Side-chain changes in a minibinder against chloramphenicol acetyltransferase

The target was bacterial chloramphenicol acetyltransferase, an enzyme that inactivates the antibiotic chloramphenicol.

Target sequence: MEYKKFDINSWNRKEHFEHYRNLQCSFSLTSEIEITTFLQYLKENKYKFYSSIIYLISKLVNSTFEFRMSIKNNEIVTWDVLHPSYTIFHQKEETFSSIWSEYSDDKTIFFDEFEKDCTNYENNKSLFPKFNIPENHFNISCLPWIKYSGFNLNLPHLNDYFQPIITIGKYDKNENKIVLPVTIQIHHAVCDGFHVAKFINKLQEWCNEPEKYL

Starting sequence of the 66-residue binder: SDDLTEEEREEMMQFLMSMLFMLMIQYQILMSQAKDKGSPEYRREKRYLEREIREVQRQLREVAAQ

The predicted pose of the binder on its target:
């Protein structure tokens, strides 16, 4: 596990960070991402949606330092990499498990690991079937049967959990376009609405150019 | 009531799933942020979350069996 010390004293949000860290304040922003071009590209190239959207989100998280901030040994740090922890839905039981996969910038390696992990744990119905969730993780939850317009988790003990909690819903057709609801929930110490909006706008850009970014 | 309409069943399932997402995240926060995993406070919170998770899972099984 690799990380670097973060120089808080050179950051123009030092006072915001200290203030919101003390408040343990989080916020969420839900937006619709247009994925018509993305889905067409996946179909033409025989990519699966869930692994592809998780890869794309993970790649963007791993290019966004505010989403990789943490506290380690009482120091503010930035992780070199975050690994996705994501949900697997169990249709018969109508419940889910949370597993994780090692992130790689090489999509072939990531998709292979993702498929192996899903296959290895698809029949294990415990909530956390894959042990040893890395400290440097972030969360993607999926509500594959709900087209939602807003989503928020009421977390009573946020503490210093600075990694993003991302929720994706059911994509559906809207006026000749296909849209996916995406929610970013994050600790206000590390992000303002501007940073979350910038992340969402980049995700939209990347979904419009999947041949470049996937 | 012992009997749920189809709509009430779907709403209950969605509510319980959202609760389980919240508990899952809260458990991961505890495991990643705890400063002393040997402390009585840590162990009490861990047992509390594990109990709540099992209860929500139990309710999910009851609703799914209807």

The site comprised strands carrying target Phe96, Asn139 and Ser141, bordered by loops carrying Leu127, Phe128, Trp145, Leu153 and Tyr161. The binder lay against it mainly through its first helix. All structures and shifts in binding were computed, not measured. Each round modified the best design so far, termed the template. Below, changed residues belong to the binder and their contact partners to the target.

1. The first round combined R9G, I29K and E45F. In the first helix, Arg9 had formed a salt bridge with Glu94 and Ile29 had packed against Leu158 and Tyr161; Glu45, in the second, had grazed His157. Predicted binding was weaker than the template's. None of the new residues held a steady contact, and the binder shifted. Losing both a charge pair and a hydrophobic contact was the likely cost.

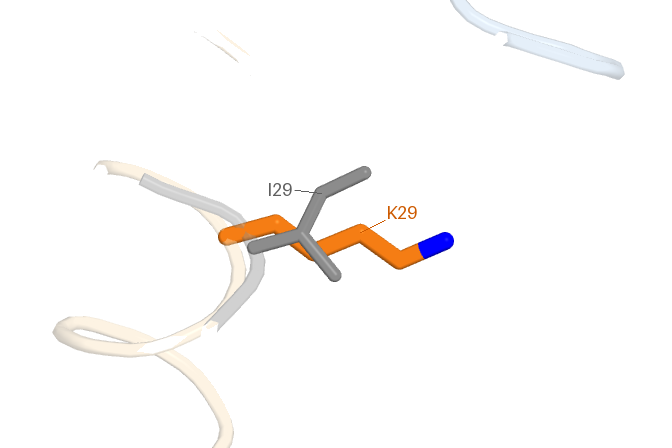
I29K, with the old binder overlaid on the new pose and the old side chain gray, the new orange; target residues, blue in these close-ups, are too distant to appear. In every panel, a dashed line is a polar contact in that particular model; the description keeps to bonds found in a majority of the models.

2. I29K was next paired with Q14E, where Gln14 had rested on Ile146. The modelled interface bound worse. The binder again shifted, and Glu14 hydrogen-bonded to the backbone of Asn152. Lys29 still found no partner, suggesting that a charge was ill suited to the patch around Tyr161.

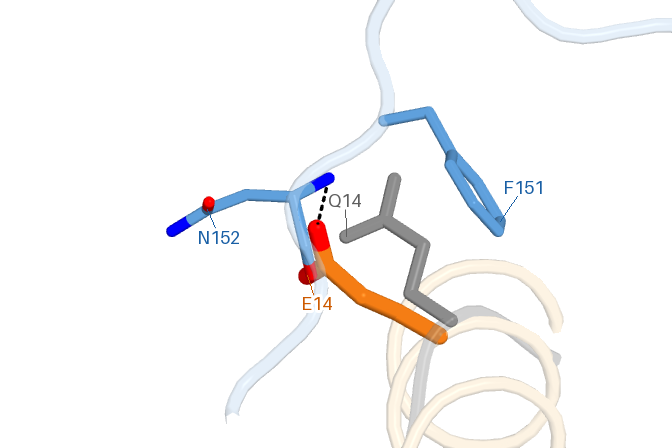
Q14E near target Phe151 and Asn152, with the old binder overlaid on the new pose.

3. M22E and M24A replaced two first-helix methionines. Met22 had skimmed the loop from Leu153 to Pro156, while Met24 had packed against Phe96, Ser98 and Phe128. Predicted affinity improved greatly, and this variant became the template. Glu22 lay against Leu153 and hydrogen-bonded to the Asn154 backbone, and Ala24 met Leu127 and Phe128. The new bond, a closer fit allowed by alanine, or both may have been responsible.

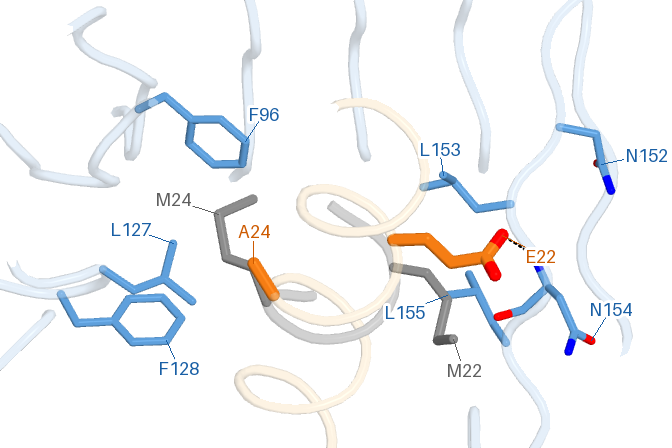
M24A and M22E with target Phe96, Leu127, Phe128 and Asn152 to Leu155.

4. R9N and A64N altered two neighbours of target Glu94: Arg9, its salt-bridge partner, and Ala64, which touched it from the second helix. The pair was expected to weaken the complex. Asn9 made no lasting contact, while Asn64 hydrogen-bonded to the Lys92 backbone, probably a poor exchange for the salt bridge.

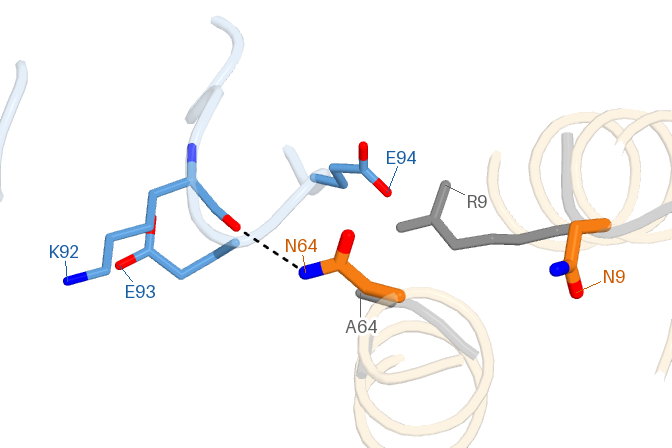
A64N and R9N near target Lys92, Glu93 and Glu94.

5. Q28M was combined with A64D. Gln28 had touched Phe128 and hydrogen-bonded to Asn139, and Ala64 had lain against Glu94. Computed binding was far weaker than the template's. Met28 reached Phe128, Ile133 and His137 but gave up the hydrogen bond, and Asp64 placed a negative charge beside Glu94. Either the lost bond or the repulsion could have contributed.

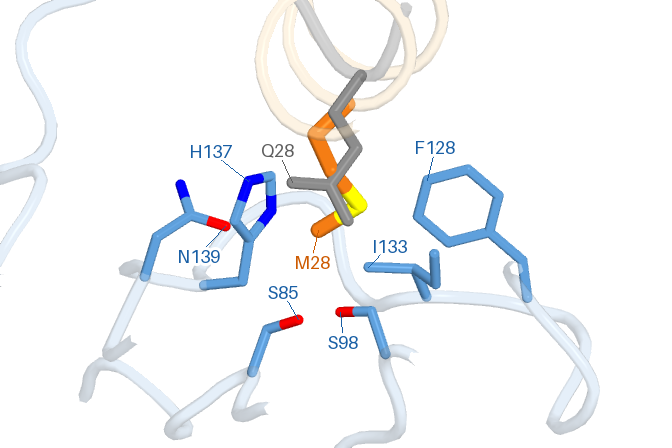
Q28M among target Ser85, Ser98, Phe128, Ile133, His137 and Asn139.

6. F21A and I29L changed two hydrophobic residues. Phe21 had sat centrally among Phe96, Ser141, Phe151 and Leu153, and Ile29 against Leu155, Leu158 and Tyr161. The interface was predicted to bind much worse. Ala21 scarcely reached its neighbours and Leu29 kept only Tyr161, so both sites were probably underfilled.

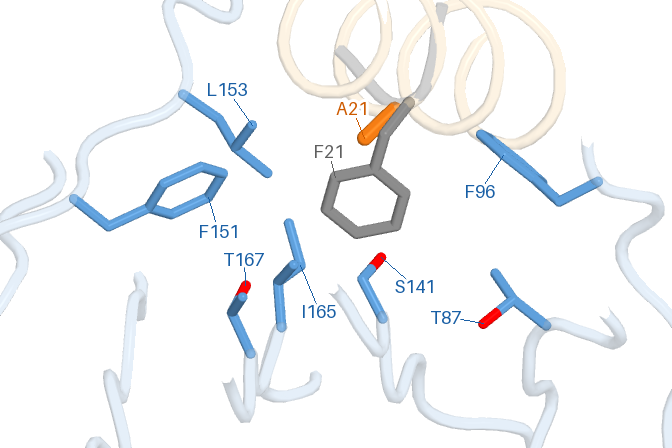
F21A with target Phe96, Ser141, Phe151 and Leu153.

7. This round introduced Q14E, L20I and A64T. Gln14 had touched Trp145 and Ile146 and hydrogen-bonded to the Trp145 backbone; Leu20 had contacted Phe96 and Leu127, and Ala64 had met Glu94. Modelled affinity fell sharply. Glu14 retained only Ile146 and Ile20 only Phe96. Thr64 hydrogen-bonded to Glu94, but the salt bridge from binder Arg9 disappeared. Unlike glutamine, glutamate cannot donate a hydrogen bond to a backbone carbonyl, one plausible cost among several.

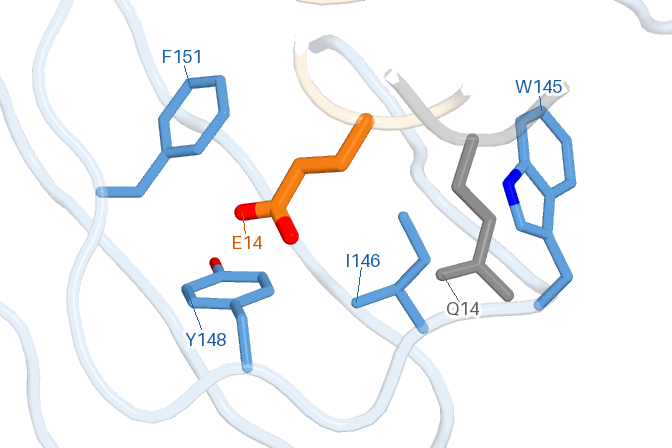
Q14E beside target Trp145, Ile146, Tyr148 and Phe151.

8. M17N, F21L and Q28N shortened three first-helix side chains. Met17 had packed against Phe89 and Trp145, Phe21 had occupied the central pocket, and Gln28 had contacted Phe128 and Asn139. The changes were expected to strengthen the complex and were carried forward. Asn17 hydrogen-bonded to Thr95 and the Glu94 backbone while still touching Trp145. Leu21 kept Phe96, Ser141 and Leu153, and Asn28 met Phe128 and Ile133. The new polar bonds offered a likely explanation, though no change was tested alone.

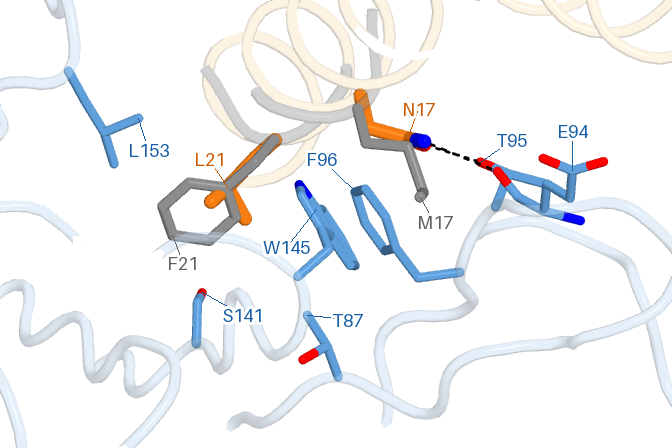
F21L and M17N with target Glu94, Thr95, Phe96, Ser141, Trp145 and Leu153.

9. R9P, E22N and S32L followed. Arg9 had paired with Glu94, Glu22 had lain along Leu153 to Leu155, and Ser32 had only brushed His137 and nearby loop residues. Predicted binding was much weaker than the template's. Pro9 lost the salt bridge and may have disturbed the helix. Asn22 kept the Asn154 backbone bond but packed only against Leu153, losses that the new contact of Leu32 with His137 apparently did not offset.

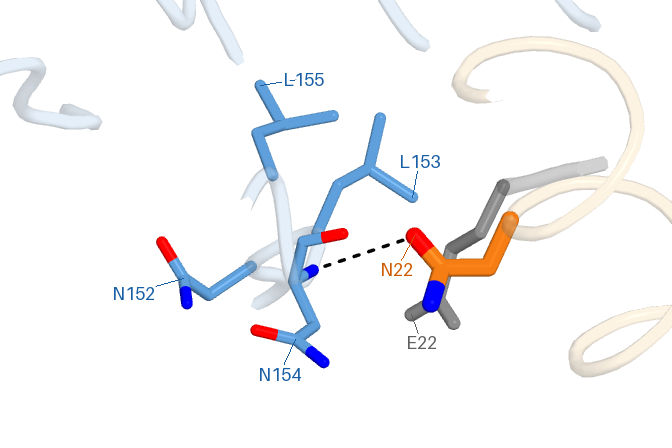
E22N beside target Asn152, Leu153, Asn154 and Leu155.

10. S18I, K35E and Y42F involved peripheral positions. Ser18 had grazed Leu153; Lys35, in the loop between the helices, had grazed Asn74; and Tyr42, in the second helix, had no steady contact. The modelled interface bound better, and the variant became the template. Ile18 only brushed Phe151 and Leu153, Glu35 brushed Asn73, and Phe42 still had no partner. The contacts did not explain the gain.

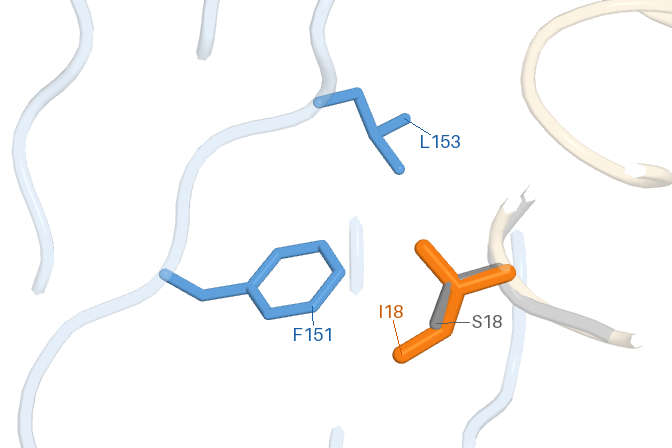
S18I near target Phe151 and Leu153.

11. Q14M, Q26F and N28W replaced three first-helix amides. Gln14 had touched Trp145, Gln26 had skimmed Asn154 to Pro156, and Asn28 had hydrogen-bonded to Ser98 beside Phe128 and Ile133. Predicted affinity worsened. Met14 moved to Ile146, Phe26 packed against Leu155 and Pro156, and Trp28 hydrogen-bonded to Ser85 while keeping its hydrophobic neighbours. Tryptophan may have been too bulky for this partly polar spot, although the contacts gave no clear cause.

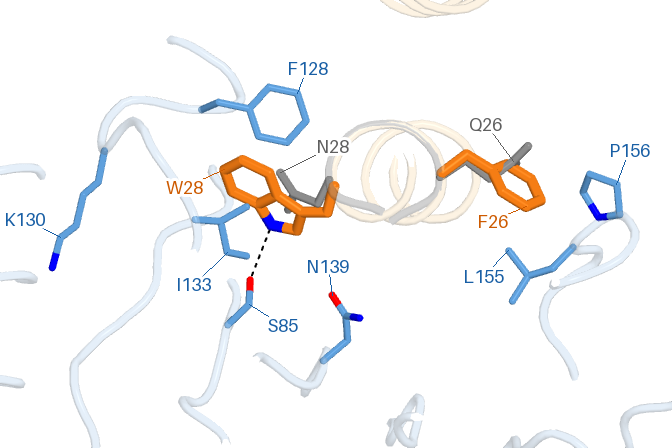
N28W and Q26F with target Ser85, Phe128, Ile133, Asn139, Leu155 and Pro156.

12. Q26F returned with L21M and Q33V. Gln26 had made only glancing contact, Leu21 had filled the central pocket, and Gln33 had touched Tyr161 and hydrogen-bonded to the Glu135 backbone. The complex was expected to be about as strong as before, and the template was retained. Met21 met Phe96 and Leu143, Phe26 again covered Leu155 and Pro156, and Val33 kept only Tyr161. Added packing may have balanced the lost bond.

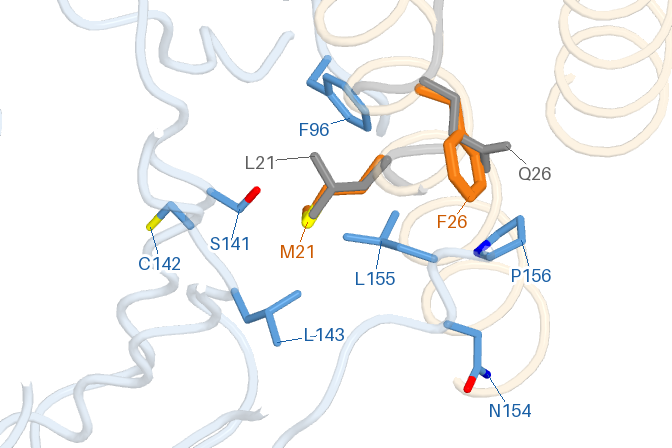
L21M and Q26F with target Phe96, Ser141, Leu143, Leu155 and Pro156.

13. Q14M was then combined with A24L and Q33H. Gln14 had rested on Trp145, Ala24 on Leu127 and Phe128, and Gln33 against Glu135 and Tyr161. Computed binding was weaker than the template's. Met14 added Ile146, Leu24 added Phe96 and Ser98, and His33 preserved the backbone bond. Leu24 thus regained the partners of the original methionine, and its bulk perhaps kept the helix from seating closely.

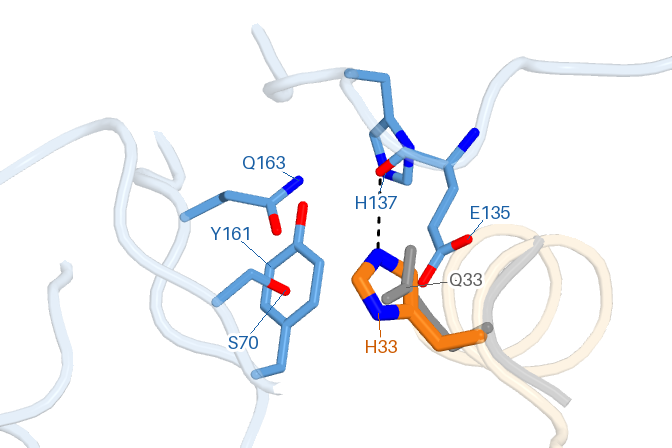
Q33H near target Ser70, Glu135, His137, Tyr161 and Gln163.

14. L21E and I25A changed residues one helical turn apart. Leu21 had contacted Phe96, Ser141 and Leu153, and Ile25 had contacted Asn139, Leu155 and Ile165. The interface was predicted to bind far worse. Glu21 hydrogen-bonded to Ser141 but lost Leu153, and Ala25 hardly reached the target. Burying a charge beside a newly opened gap was probably costly.

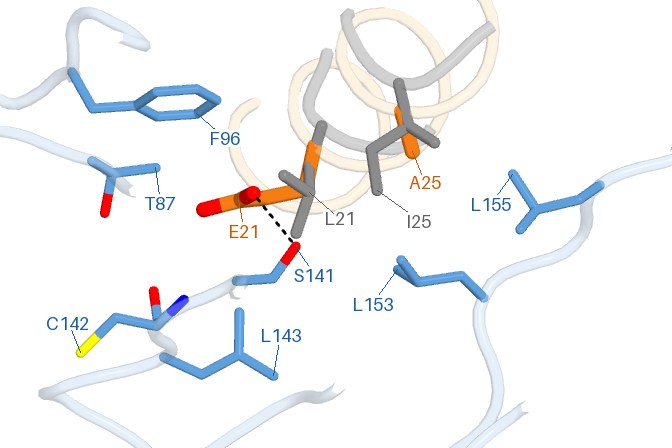
L21E and I25A with target Phe96, Ser141, Leu153 and Leu155.

15. L21F and A24L enlarged Leu21, in the central pocket, and Ala24, beside Leu127 and Phe128. Modelled affinity dropped steeply. Phe21 added Thr87 and Ile165, while Leu24 gained Phe96 and Ser98 but lost Leu127. Binder Asn28 parted from Phe128, and binder Gln33 lost its bond to Glu135. Phenylalanine had been accommodated beside Ala24 earlier, so two large residues meeting at Phe96 may have crowded the interface.

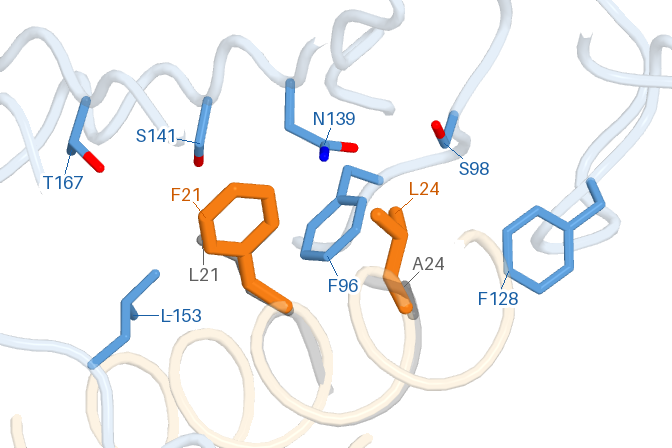
L21F and A24L with target Phe96, Ser98, Phe128, Asn139, Ser141 and Leu153.

The best design was that of round 10, carrying M17N, S18I, F21L, M22E, M24A, Q28N, K35E and Y42F. It was predicted to bind far better than the starting design, with a confidently modelled interface.

Final sequence: SDDLTEEEREEMMQFLNIMLLELAIQYNILMSQAEDKGSPEFRREKRYLEREIREVQRQLREVAAQ

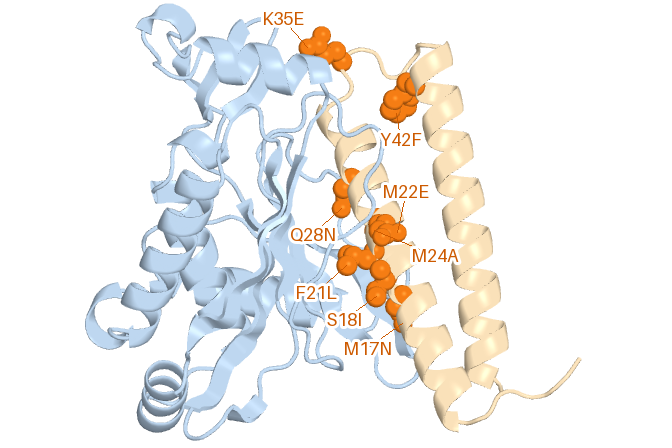
The final complex, with the target pale blue, the binder pale orange and the side chains that differ from the start as orange spheres.

Although changes were always tested in groups, the predictions favored a helix with a hydrophobic core of moderate bulk. This meant binder Leu20 and Leu21 against target Phe96, with methionine apparently tolerated at 21; a small Ala24 facing Leu127 and Phe128; Ile25 against Leu155 and Ile165; and Ile29 against Tyr161. Around the core they favored polar binder residues: Arg9 paired with target Glu94, Gln14 beside Trp145, and hydrogen bonds from Asn17 to Thr95, Glu22 to the Asn154 backbone and Asn28 to Ser98.

The predictions disfavored designs that removed binder Arg9, placed a charge at 21 or 29, cut 21 or 25 to alanine, enlarged 24, put a large hydrophobic residue at 28, or set an acid at 64 beside target Glu94. Additional contacts alone were no guide to stronger predicted binding.